The target is a globin domain-containing protein from the IRL clade: MVCFTEEQEYLVNSSWETFKKNIPQLSIYFYTLILEKVPDAKDMFSFLKNIDGIPHNNSTLEAHAELIFEMTRDSAVQLRAKGKVDVADDVTLEYLGSVHVQKGVIDLHFMVFKEAMLKTIKKAVEDKWSEELDCAWGKAYDELAAAIKKAMGWL

The starting binder is a nanobody: QVQLVESGGGLVQAGGSLRLSCAASRSSFIFRLMGWYRQAPGKQRELVADINRNGRSNYADSVKGRFTIARDNAKNTAYLQMNSLKPEDTAVYYCNALGPGIFGLYLWGQGTQVTVSS

The two are predicted to dock like this:
Amino acid sequence: MVCFTEEQEYLVNSSWETFKKNIPQLSIYFYTLILEKVPDAKDMFSFLKNIDGIPHNNSTLEAHAELIFEMTRDSAVQLRAKGKVDVADDVTLEYLGSVHVQKGVIDLHFMVFKEAMLKTIKKAVEDKWSEELDCAWGKAYDELAAAIKKAMGWL
Amino acid sequence: QVQLVESGGGLVQAGGSLRLSCAASRSSFIFRLMGWYRQAPGKQRELVADINRNGRSNYADSVKGRFTIARDNAKNTAYLQMNSLKPEDTAVYYCNALGPGIFGLYLWGQGTQVTVSS
């Protein structure tokens, strides 16, 4: 079963462009979903620490959502082009892995982020949503997450 | 290790100018967001300016029109041009950048002192 066809890459790229047009509102929705599932995750986000609720018009929050979604979209492009995902150069990847371990990231956090991402894309594209689009984003995210988990020293 | 290294701080008279630079070491990762915060003695660290990868910038009201942020993605470097400096701009200026972590992990520089004398 192939999740990364040419059509799947097109679906991810086009929905990514739709997401970018409404990052302020979609980023708030994204973090709302995460905090509903894992309220304690609030302390893991620098832009949510010591702030009541989820801030509006916050460039840090918007940049973080853009980072996660674009890295996942880039993973889809890489999977289609070369069959693997490279997150960053070796120096940056070592740093990324060590800090995620230091922050106490566990598998639950990756799962909750995935769920929130998929629901956010569904909200962004509305009636253009499809199971193929959902599978494509999910597979791209899983490969990105696997690369990060490997850098953390997990299986 | 990836580090942010600031330069360009110093002592300047009111009305003068300084240009701060912030370079990332040993990384080809293009940060989505780079910026500058400042902290005066006894005060909380506050955002001065930030700029995303596409060049969209945001400024604190207190510096709008006087400060300009820019970046060079090829050099992975951000610049803060500070004109018409006032004594209340005196602070330690910290560069920051949004790292590649999925949990909002920021890289911070060690800070550079800017002192504006009257």

All the structures and binding effects described here are computed predictions, and none has been measured.

If F103Y+Y106F goes ahead, the starting design, our first incumbent, is predicted to remain the better binder. In the binder's CDR3 loop, Phe103 nestles among target Met44, His100, Val105, His109 and Phe113, while Tyr106 rests on target Thr60. The variant cannot be placed reliably on the target. An added hydroxyl may suit the largely nonpolar pocket poorly, though the hydroxyl removed at 106 could also matter.

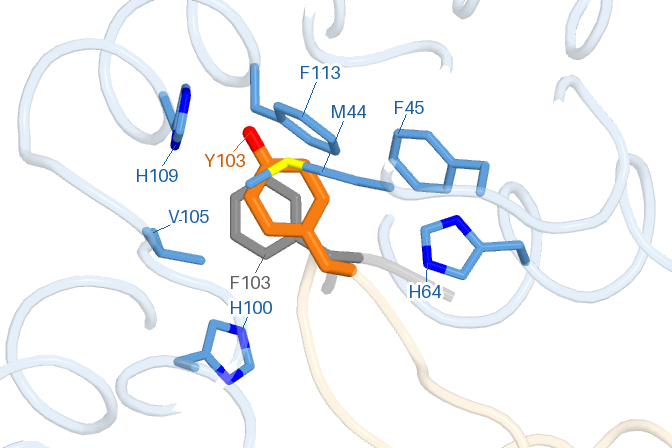
F103Y near target Met44, His100 and Phe113, with the old side chain gray, the new one orange and target residues blue. Each close-up shows one of several predicted models, with close polar atoms joined by dashes; only those that persist from model to model count as bonds in the text.

Predicted affinity after R53N stands about level with that of the incumbent, which stays. Arg53, in the binder's CDR2, forms a salt bridge with target Glu70, whereas asparagine finds no lasting partner. The bridge apparently adds little here, perhaps because water competes for both charges.

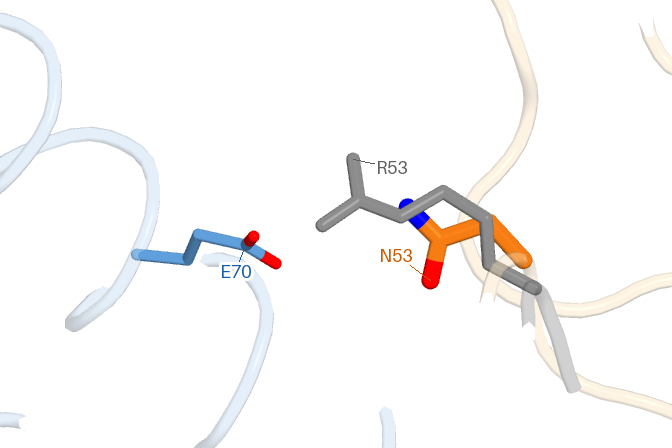
R53N beside target Glu70.

Under the L33R+I102R variant, interaction with the target is expected to be strongly disfavoured. Binder Leu33, in CDR1, lies against target Ala63. Binder Ile102, in CDR3, meets target Phe110 and hydrogen-bonds through its backbone to target His64. No convincing binding mode emerges with the arginines, plausibly because long, charged side chains are costly to bury at nonpolar contacts.

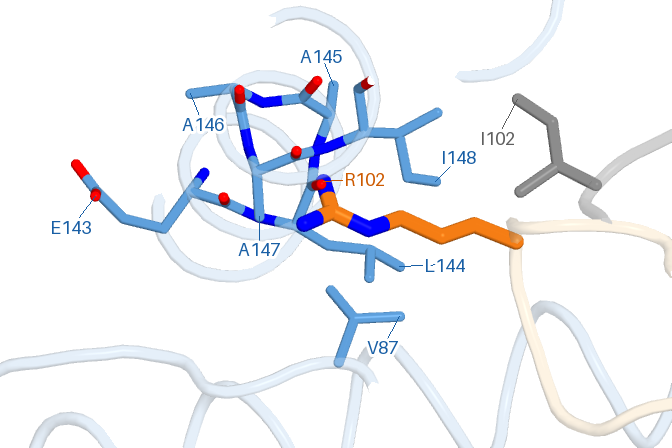
I102R, laid onto the earlier design's pose, near target Val87, Leu144 and Ile148.

R53A+R56K+I102F+F103H in the binder is expected to lower affinity sharply. Alanine cannot keep the bridge to target Glu70, and binder Arg56 has no stable contact to lose. Since losing that bridge was tolerated before, suspicion falls on the bulkier residue at 102 and the more polar ring at 103. The variant's placement is uncertain, however, and no swap is tested alone.

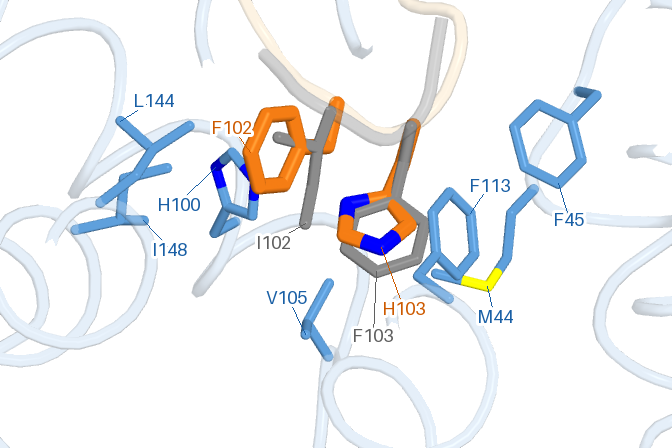
I102F and F103H among target Met44, Phe45, His100 and Phe113.

The S27N+R56T+G101P+I102S variant is predicted to bind far less tightly than the incumbent. Beforehand, binder Ser27 hydrogen-bonds to target Thr92, and binder Gly101 grazes target Leu67, Leu96 and His100. Afterwards there is no dependable pose to inspect. Proline may restrict the bend of CDR3, and serine at 102 offers little nonpolar surface to target Phe110.

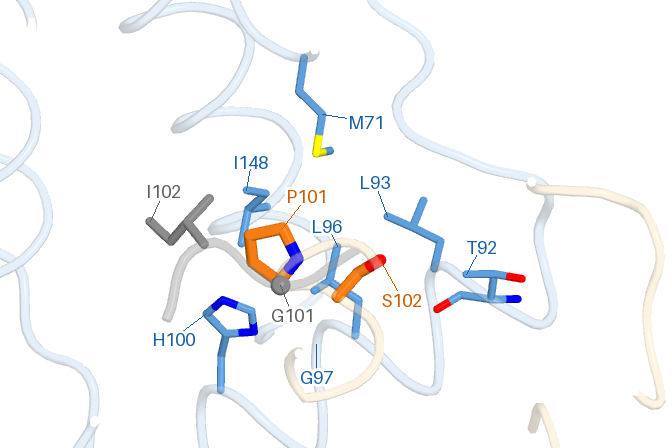
I102S and G101P, laid onto the earlier design's pose, near target Met71, Leu96 and His100.

When F29H+P100L+F103T+G104L is introduced into the incumbent, predicted binding declines steeply. Binder Phe29 only brushes the target, but Pro100 sits against target Thr92 and Leu96, and the backbone of binder Gly104 hydrogen-bonds to target His64. The new contacts cannot be trusted. Removing the ring at 103 while replacing a proline and a glycine probably disturbs both pocket filling and loop shape.

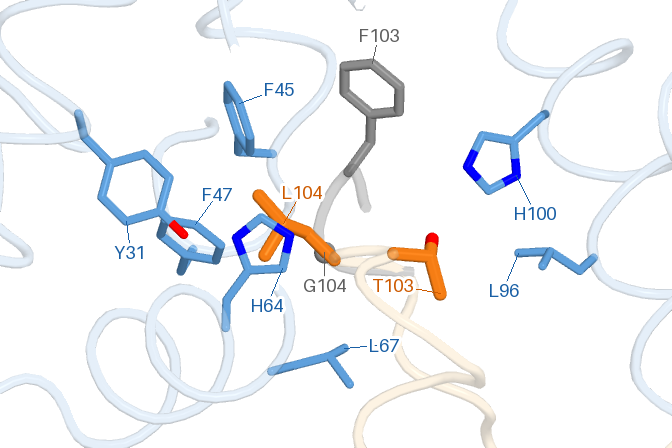
F103T and G104L, laid onto the earlier design's pose, near target Phe45, His64 and Leu67.

If S28G+G101N goes ahead, the incumbent is expected to be the better binder by far. Binder Ser28 hydrogen-bonds to target Asp89 through both side chain and backbone, and glycine lacks the hydroxyl. Asparagine, meanwhile, adds bulk at 101, where CDR3 passes close to the target. Either could hurt, and the variant's pose is too uncertain to say which.

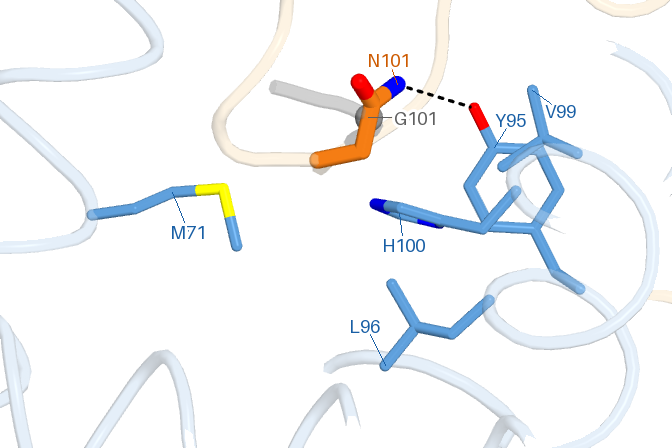
G101N near target Met71, Leu96 and His100.

Computed affinity after N54L+G101V stands below that of the incumbent, again without a reliable pose. Binder Asn54, in CDR2, has no regular partner at this stage, so the branched valine is the likelier cause. Proline, asparagine and valine at 101 have all appeared in losing variants, suggesting a need for glycine's small size or flexibility, although each came with other swaps.

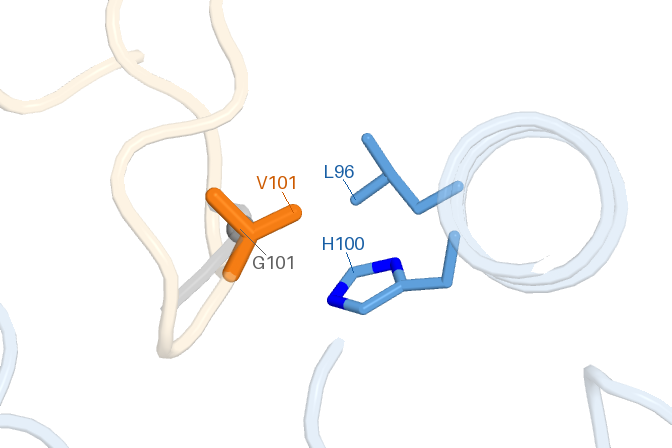
G101V beside target Leu96 and His100.

Under the L107F variant, interaction with the target is predicted to be strongly favoured. Both leucine and phenylalanine at this CDR3 position lean on target Tyr95, but an aromatic ring probably gives the tyrosine a broader surface to meet. Elsewhere, binder Leu33 and Asp50 gain contacts with target Thr60, and binder Arg53 adds a salt bridge to target Glu66, while binder Val2 and Ser27 let go of target Thr92. This single swap earns the credit and is carried forward in the new incumbent.

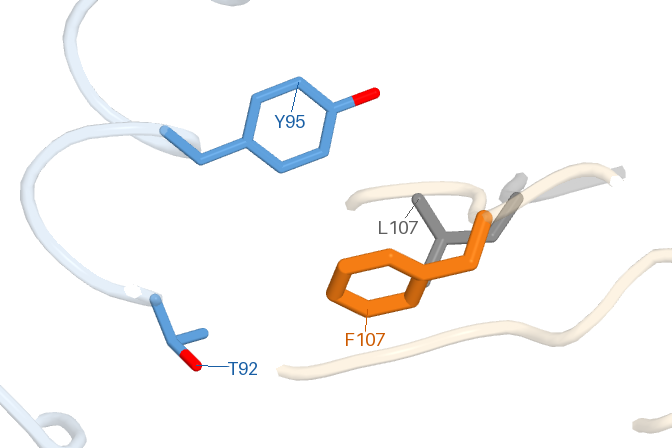
L107F beside target Thr92 and Tyr95.

N54Y+F107L in the binder is expected to lower affinity. Tyrosine at 54 merely skims target Glu66 and Glu70, and the restored leucine has no steady hold on target Tyr95. The binder shifts, gaining CDR3 backbone hydrogen bonds but losing CDR2 links to target Asn57, Thr60 and Glu66. Undoing the previous step is the simplest explanation, and Phe107 stays.

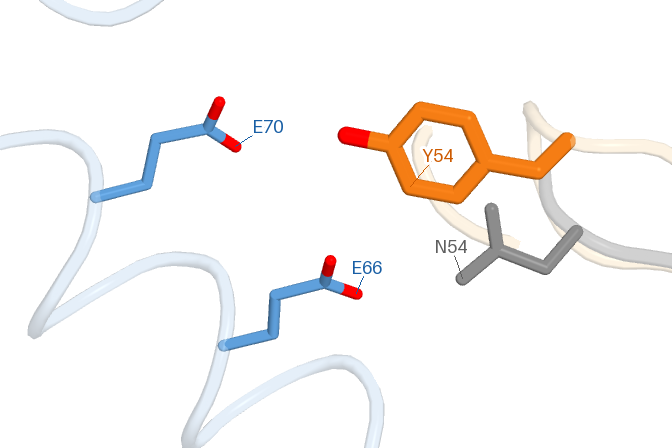
N54Y beside target Glu66 and Glu70.

The modelled complex with the R26L+L105Q variant holds together far less tightly than the incumbent's. Neither residue at binder position 26 engages the target consistently. In CDR3, Leu105 covers target Tyr95, Leu96 and Val99, whereas glutamine keeps only Val99. The pose moves and the same CDR2 links disappear. Glutamine may be giving up nonpolar contact without winning a polar partner in exchange.

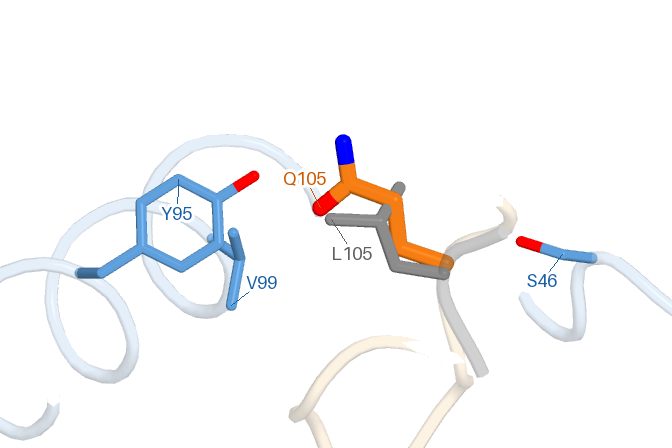
L105Q near target Ser46, Tyr95 and Val99, with the old binder laid onto the new pose.

When R53D is introduced into the incumbent, predicted binding declines sharply. Binder Arg53 now bridges target Glu66 and Glu70, and aspartate engages neither. New contacts with target Thr92 and Tyr95 do not compensate. Neutral asparagine was tolerated here in the starting design, so the likely trouble is a negative charge facing an acidic patch, though the arginine may also matter more by now.

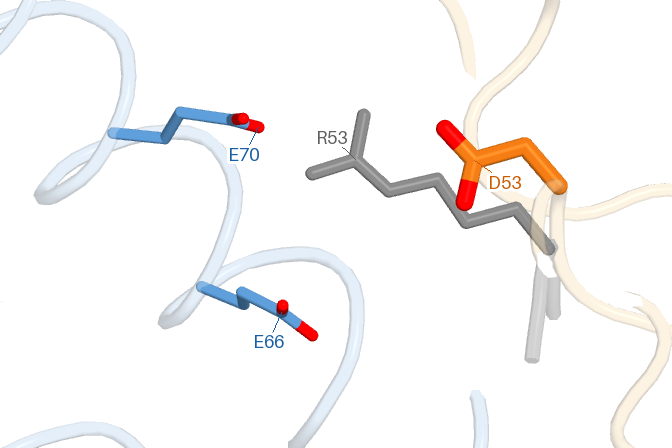
R53D beside target Glu66 and Glu70.

If R32A+N52S+I102L+Y106L goes ahead, the incumbent is predicted to be outperformed. In CDR1, alanine surrenders Arg32's salt bridge to target Glu70 but fits against target Ala63 and Leu67. Binder position 52 has no firm contact either way. The incumbent's Ile102 reaches target Phe110, Phe113 and residues from Tyr141 to Ile148. In a shifted pose, leucine keeps the phenylalanines, meets target His100 and His109, and hydrogen-bonds through its backbone to target His64 and His100.

At binder position 106, contact moves from target His64 to Ser46, and binder Phe29 settles onto target Thr92 and Tyr95. Better seating of the loops may explain the gain, but no single swap can claim it. All four pass into the new incumbent.

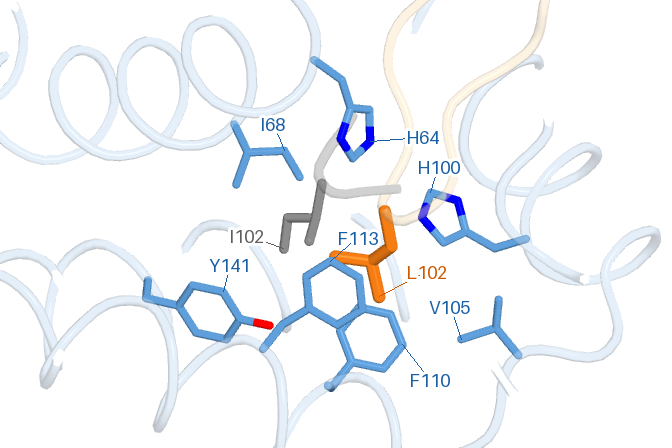
I102L among target His64, His100, Phe110 and Phe113.

Predicted affinity after F29Q+N54K stands below that of the incumbent. Glutamine loses binder Phe29's contact with target Thr92 and Tyr95. Lysine at 54 exchanges a hydrogen bond to target Glu66 for a salt bridge to Glu70. That looks attractive, but it seems either to add nothing or to be outweighed by the lost aromatic packing.

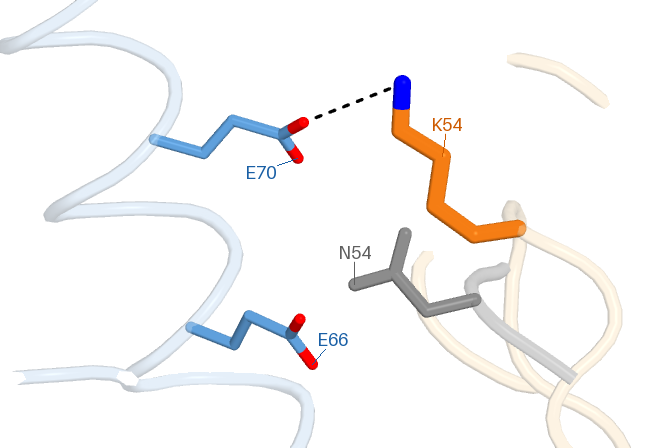
N54K beside target Glu66 and Glu70.

Under the S28G+L105D variant, interaction with the target is expected to be favoured. Aspartate at 105 trades contact with target Val99 for a salt bridge to target Lys103, a charge pairing that glutamine could not offer. Glycine at 28 loses the bond to target Asp89 but holds Thr92 through its backbone. Nearby, binder Arg26 gains contact with target Val91, and binder Ile30 with target Leu67 and Thr92. The benefit could come from the bridge, a resettled CDR1 or both, and this variant becomes the incumbent.

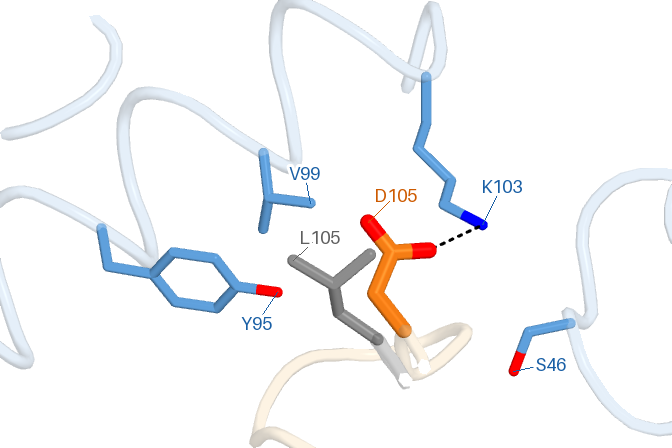
L105D near target Ser46, Val99 and Lys103.

A32G+L106F in the binder is expected to leave affinity essentially intact. Glycine at 32 loses target Ala63 and scarcely reaches Leu67, while phenylalanine at 106 lies against target Ser46 and Thr60, where leucine only brushed Ser46. A loss and a gain may cancel, or neither may matter much. The incumbent is kept.

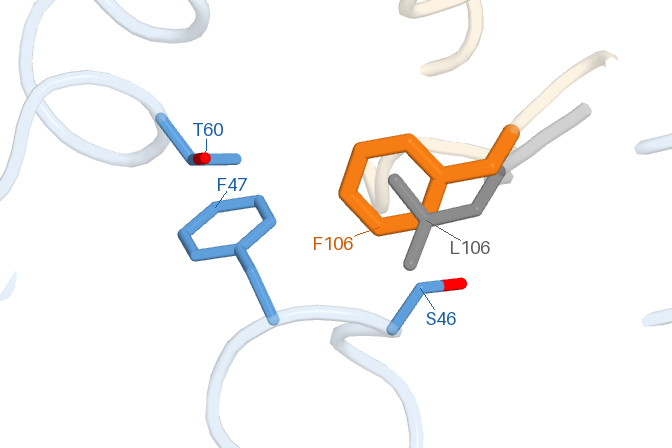
L106F near target Ser46, Phe47 and Thr60.

The G28N+F29I+L106E+F107L variant is modelled to bind about as tightly as the incumbent, and is not adopted. Isoleucine at 29 keeps target Tyr95 but loses Thr92, and leucine at 107 makes only glancing contact with Tyr95. In return, asparagine at 28 adds contacts with target Asp89 and Val91, and glutamate at 106 rests on target Ser46. These gains may offset the lost rings, so the tie does not show that Phe107 is unimportant.

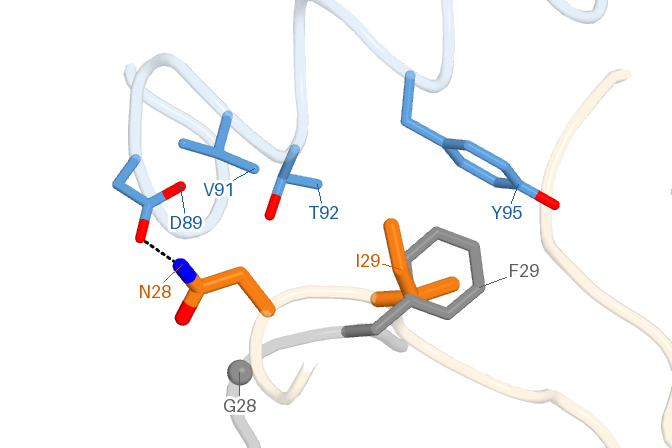
G28N and F29I near target Asp89, Val91, Thr92 and Tyr95.

The best design overall carries S28G+R32A+N52S+I102L+L105D+Y106L+L107F. It has a confidently modelled interface and is predicted to bind far better than the start.

Its sequence is: QVQLVESGGGLVQAGGSLRLSCAASRSGFIFALMGWYRQAPGKQRELVADISRNGRSNYADSVKGRFTIARDNAKNTAYLQMNSLKPEDTAVYYCNALGPGLFGDLFWGQGTQVTVSS

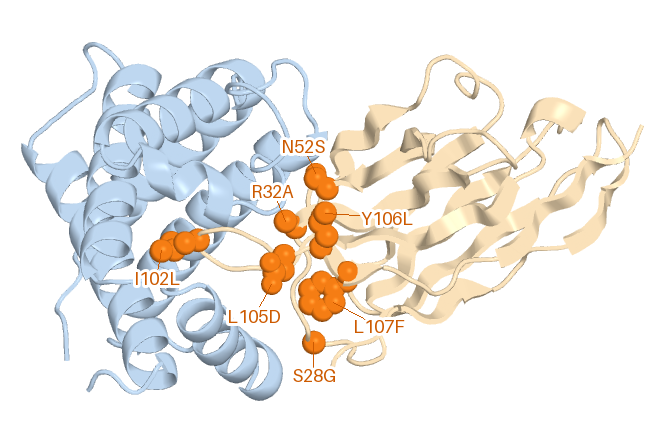
The final complex, with the target pale blue, the binder pale orange and side chains that differ from the start as orange spheres.

Against this target, the predictions favour a CDR3 with a hydrophobic tip: leucine at 102 against target Phe110 and Phe113, and phenylalanine at 103 among target Met44, Phe45 and Val105. The binder's flanking Pro100, Gly101 and Gly104 appear worth keeping, as the backbone of this stretch hydrogen-bonds to target Ser46, His64, His100 and Lys103. The clearest single gain is phenylalanine at 107 against target Tyr95, a residue that binder Phe29 also contacts.

Around that core, the predictions favour aspartate at 105 opposite target Lys103, and positive or neutral polar residues at 53, 54 and 56 facing target Glu66 and Glu70. Small side chains are accommodated at binder positions 28 and 32, Ile30 and Leu33 supply nonpolar contact, and 106 seems permissive. Most of these preferences are inferred from combined swaps. The predictions argue against a negative charge at 53 and, less directly, against polar or charged residues at 102 and 103 or anything larger than glycine at 101 and 104.